# Mutating a minibinder against an Imm59 family immunity protein from Lactococcus sp.

Target sequence: MKIKELREYVEDNNPYNELFSILSSSSLTSDQLRLDYKNNQYSVYMTSEKATAEGVQYFDEEPQAVDNFRVRWEAGLRAVKRRQV

Starting binder: MSREALEKLIEKAEKLLKMLYELKEGKVSREEVLRYFDEVIRFAKEERVEVRDYDVAEGLKAMKEFVRAGAVPVADIIFFARYALKELREELAR

All structures and binding outcomes described here were predicted computationally, not measured.

## Round 1: G59F

G59F was predicted to make the binder far less potent than the incumbent, the best design so far, which at this point was the starting sequence. G59, in the binder's third helix, only grazed target R78 and A79. Phenylalanine pressed against A79, but binder D53 lost its salt bridge to target R82, and binder Y54 lost its hold on target A79 and V80. The ring probably crowded the neighbouring loop out of place.

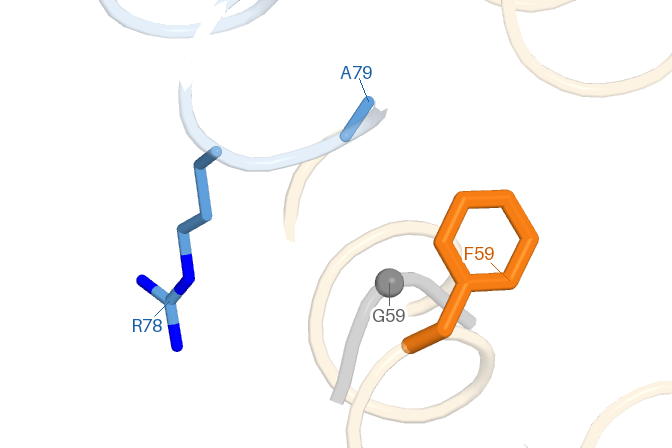
G59F beside target R78 and A79, with the old side chain in gray, the new one in orange and target residues in blue. Dashes in these pictures mark polar contacts in a single prediction; some don't hold up in repeat predictions, and the text doesn't count them.

## Round 2: P73E

The binder carrying P73E matched the incumbent in predicted binding. This loop proline rested against target G55 and R72. Glutamate kept both contacts and added a hydrogen bond to target Q57, perhaps only compensating for the loss of proline's rigidity. The mutation was not kept.

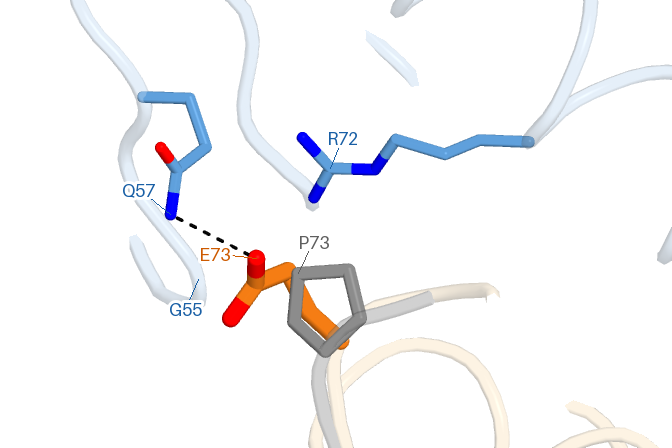
P73E with target G55, Q57 and R72.

## Round 3: D76W

The D76W variant was expected to bind far more weakly than the incumbent and was discarded. D76, in the binder's fourth helix, lay against target M46 and formed a salt bridge with target R72. The variant could not be placed reliably, so its contacts are unknown, though a bulky, uncharged ring plausibly suited neither the space nor the arginine.

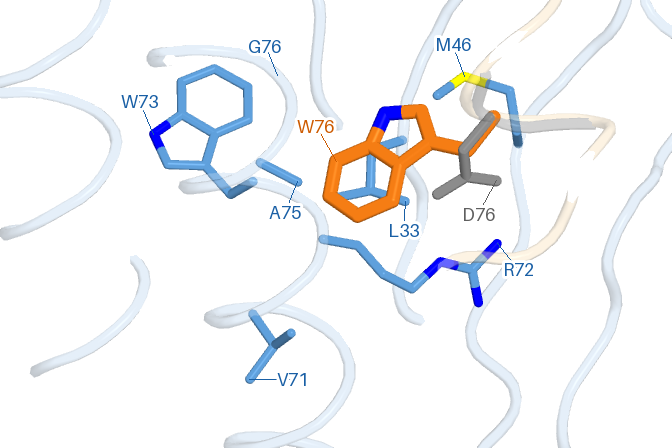
D76W laid onto the earlier design's pose, among target residues including M46, R72 and W73.

## Round 4: E87G

E87G left the binder's predicted potency about the same and was not adopted. Glycine removed the salt bridge between this fourth-helix position and target R82 and made no lasting contact of its own. The bridge appeared dispensable, possibly because binder D53 and Y83 also engaged that arginine in the incumbent.

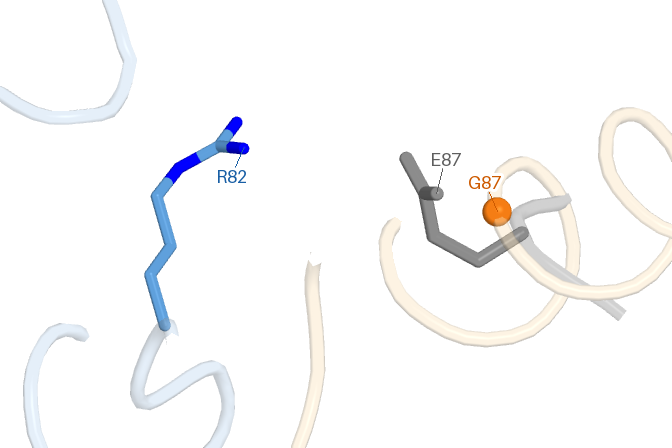
E87G near target R82.

## Round 5: D76E

With D76E, the binder fell far short of the incumbent in modelled binding. Glutamate preserved both the contact with target M46 and the salt bridge to target R72. However, binder P73 and A75 came away from target G55 and E54, and binder Y83 lost its hydrogen bond to target R82. Binder V51 gained a backbone hydrogen bond to target R83, but the extra methylene seemed to disturb the wider fit. Aspartate stayed.

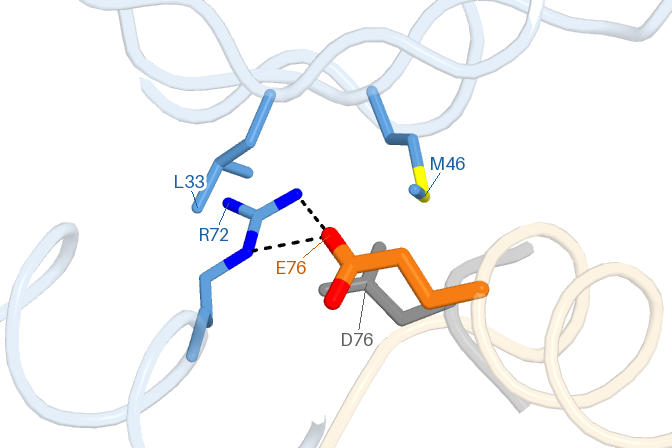
D76E with target L33, M46 and R72.

## Round 6: P73V

P73V was expected to give much weaker binding than the incumbent and was dropped. Valine still touched target G55, but both it and binder V72 lost contact with target R72. Binder D53 also lost its backbone hydrogen bond to target R83. Since glutamate had been tolerated, proline itself was not essential; staying against the arginine may have mattered more.

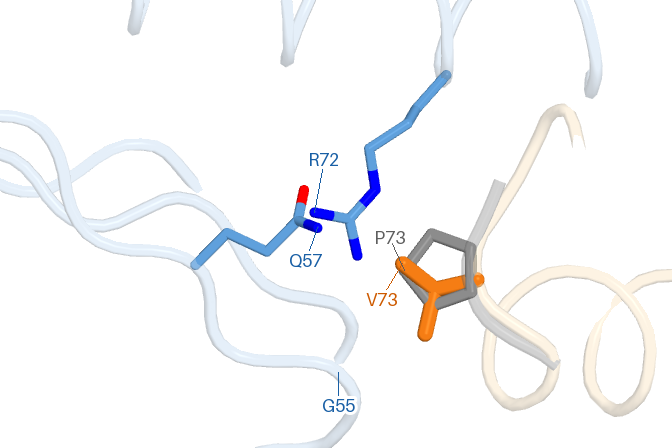
P73V with target G55, Q57 and R72.

## Round 7: E87P

E87P rendered the binder far less potent in the prediction and was rejected. Like glycine, proline gave up the salt bridge to target R82, but this time the binder shifted on the target. New contacts formed around target G55, Q57 and R72, while binder K24 lost its salt bridge to target E54 and binder D53 let go of target R82 and R83. Proline cannot donate a backbone hydrogen bond, so a distorted helix was the likely cause.

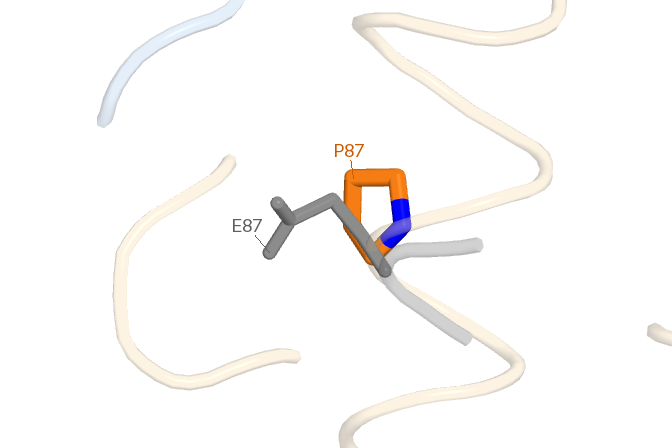
E87P, with the old binder laid onto the new pose and no target residue close enough to draw.

## Round 8: Y54R

The binder carrying Y54R was computed to perform about as well as the incumbent, which stayed. The loop tyrosine had hydrogen-bonded to the backbone of target A79 and leaned on target V80. Arginine lost that bond but lay along target V80, K81 and R82. Binder D53 and Y83 lost their polar links to target R82, while binder Y21 gained one to target E49. The changes apparently balanced out.

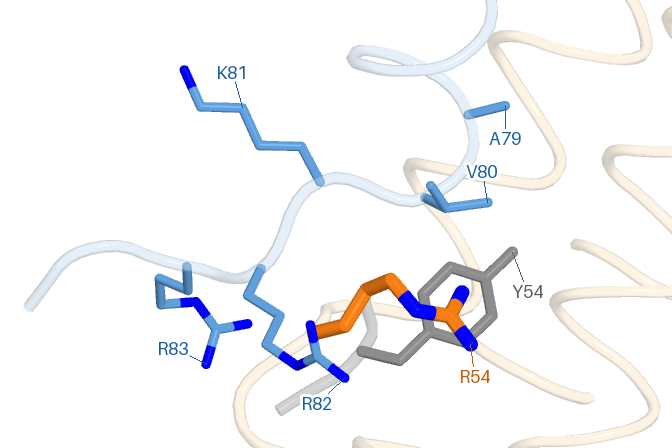
Y54R beside the target stretch from A79 to R83.

## Round 9: F79M

The F79M variant was predicted to bind on par with the incumbent and was not retained. Methionine sat against target D31 and M46, just as phenylalanine had from this spot in the fourth helix. An aromatic ring therefore seemed unnecessary, and neither side chain offered the target's aspartate a good polar partner.

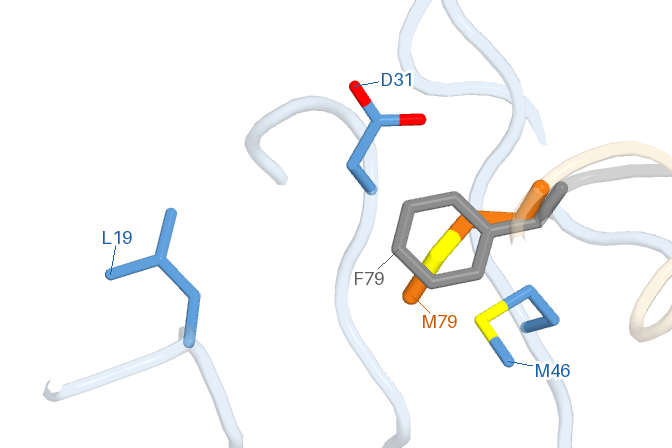
F79M with target L19, D31 and M46.

## Round 10: D53N

D53N made the binder more potent in the prediction, and this variant became the incumbent. The loop aspartate had formed a salt bridge with target R82 and a backbone hydrogen bond with target R83, whereas asparagine only brushed them. Elsewhere, binder F66 lost contact with target R78, but binder E58 formed a salt bridge to it. Binder E50 gained a salt bridge and V51 a backbone hydrogen bond, both to target R83. The benefit may have come from the loop settling into a different arrangement.

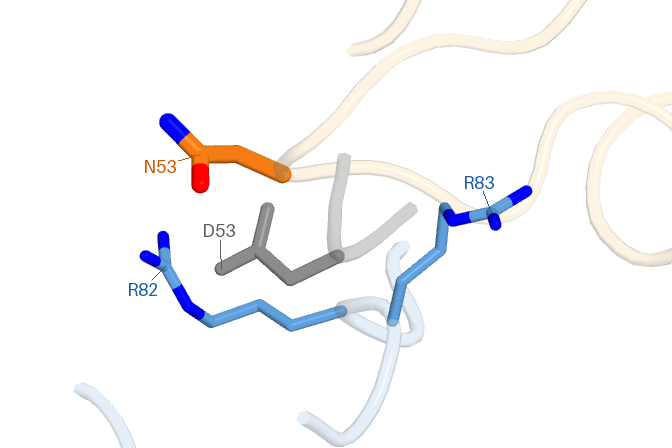
D53N with target R82 and R83.

## Round 11: L88M

With L88M, the binder equalled the new incumbent in modelled binding. Neither leucine nor methionine at this fourth-helix position touched the target consistently, so exchanging similar hydrophobic side chains presumably changed little. Leucine remained.

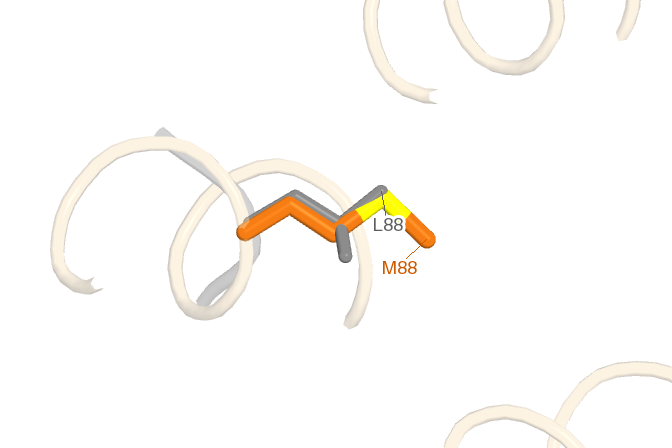
L88M, with no target residue close enough to draw.

## Round 12: F66W

The F66W variant was expected to bind much more weakly than the incumbent and was set aside. In the third helix, phenylalanine rested on target A75, and tryptophan spread onto target R78 and A79 as well. The contacts alone did not explain the drop, although the larger ring may have fitted poorly against the target helix.

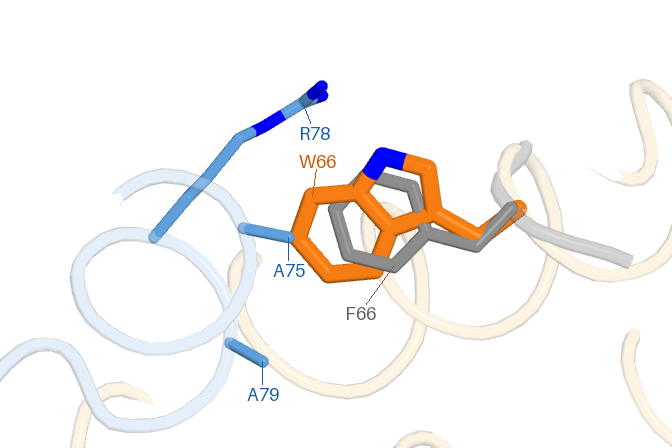
F66W against target A75, R78 and A79.

## Round 13: F79H

F79H was predicted to make the binder more potent, and it joined D53N in the incumbent. Histidine kept phenylalanine's contacts with target D31 and M46 and added a hydrogen bond to D31. Binder F66 also regained target R78. Given that methionine had changed little, the gain plausibly came from a ring that could both cover a nonpolar surface and donate to a carboxylate.

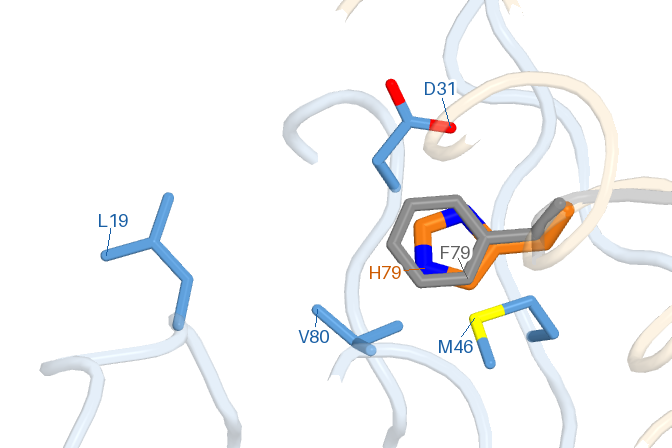
F79H with target L19, D31, M46 and V80.

## Round 14: G59W

The binder carrying G59W was computed to fall well behind the incumbent and was discarded. Where glycine had scarcely reached the target, tryptophan lay against target A79 and hydrogen-bonded to its backbone. Binder N53 gained a backbone bond to target R83, but binder V51 lost its own, and binder D55 came away from target K81. As with phenylalanine, bulk here seemed to displace the adjacent loop.

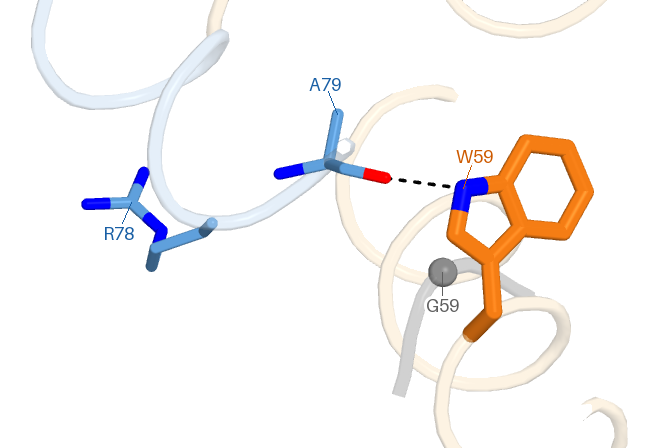
G59W beside target R78 and A79.

## Round 15: N53E

N53E was expected to bind about as well as the incumbent, so asparagine stayed. Glutamate turned asparagine's glancing contacts into a salt bridge with target R82 and a backbone hydrogen bond with target R83, and binder E87 also paired with R82. Meanwhile, binder D55 and A62 lost contact with target K81 and A79. This argued against removal of charge as the sole explanation for round 10.

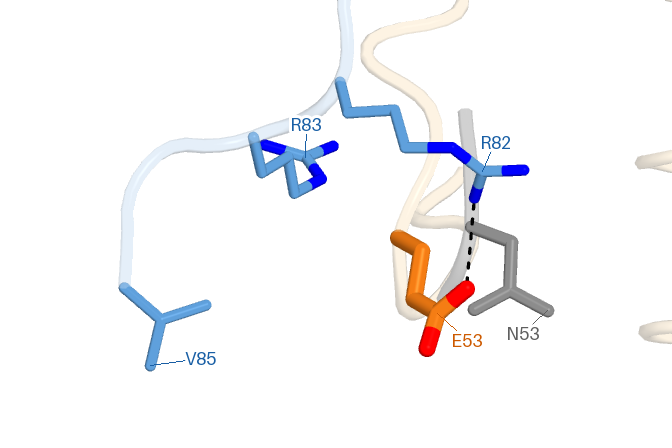
N53E with target R82, R83 and V85.

## Round 16: A62S

A62S made the binder neither more nor less potent in the prediction and was not kept. Like alanine, serine in this third-helix position nestled against target R78 and A79, although binder V51 lost its backbone bond to target R83. The hydroxyl was apparently small enough to fit but found no target partner.

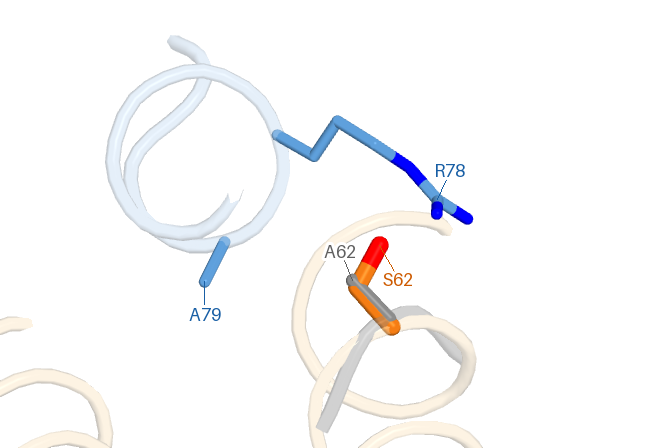
A62S against target R78 and A79.

## Round 17: D76H

With D76H, the binder greatly underperformed the incumbent in modelled binding and was rejected. Histidine still touched target M46, but the salt bridge to target R72 became a hydrogen bond. Binder H79 exchanged its hydrogen bond to target D31 for one to target E18, and binder R82 lost its salt bridge to target E49. All three replacements for D76 were larger and fared badly, suggesting that size mattered even when charge was preserved.

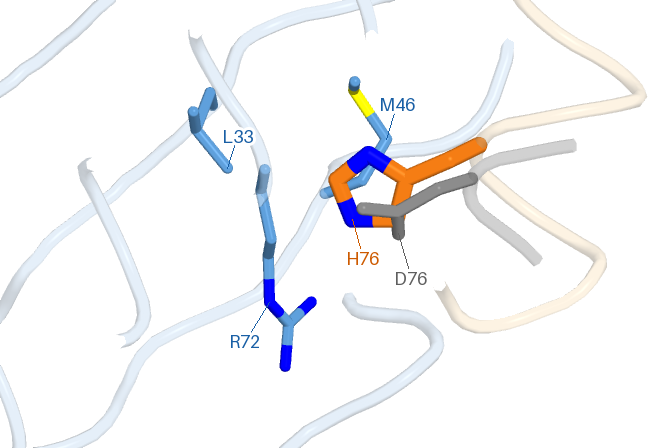
D76H with target L33, M46 and R72.

## The best design and what this target wants

The best design carried D53N and F79H. It had a confidently modelled interface and was predicted to bind far better than the starting binder.

Final binder: MSREALEKLIEKAEKLLKMLYELKEGKVSREEVLRYFDEVIRFAKEERVEVRNYDVAEGLKAMKEFVRAGAVPVADIIHFARYALKELREELAR

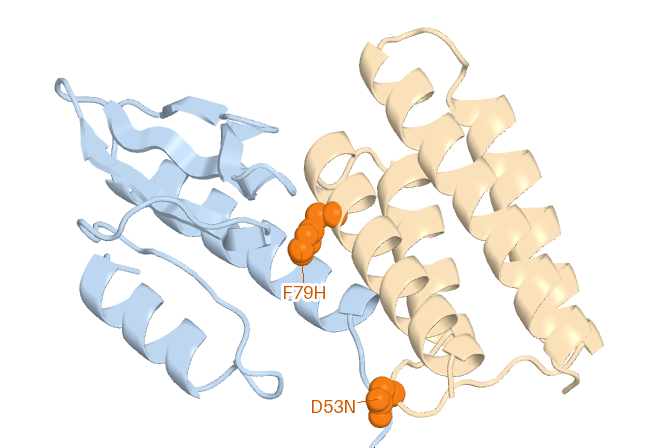
The final complex, with the target in pale blue, the binder in pale orange and the side chains that differ from the start as orange spheres.

The predictions favored an interface built around the binder's fourth helix, with a short acid at position 76 for target R72 and M46, and histidine at 79 for target D31 and M46. Several supporting contacts were never tested by mutation. Binder F80 covered target A75, G76 and A79, binder R82 paired with target D31 and E49, binder Y83 met target V80 and R82, and binder K24 paired with target E54.

Against the target helix spanning A75 to A79, they favored glycine at binder position 59, a small residue at 62 and phenylalanine over tryptophan at 66. Binder position 73 did best with proline or glutamate, both of which stayed against target R72. The binder loop from 51 to 55 held the target's C-terminal end largely through backbone hydrogen bonds, accepting asparagine or glutamate at 53 and tyrosine or arginine at 54.

The changes to avoid were large rings at binder position 59, tryptophan at 66, valine at 73, larger side chains at 76 and proline at 87. Several of these added local contacts, yet predicted binding fell, usually as contacts elsewhere came apart.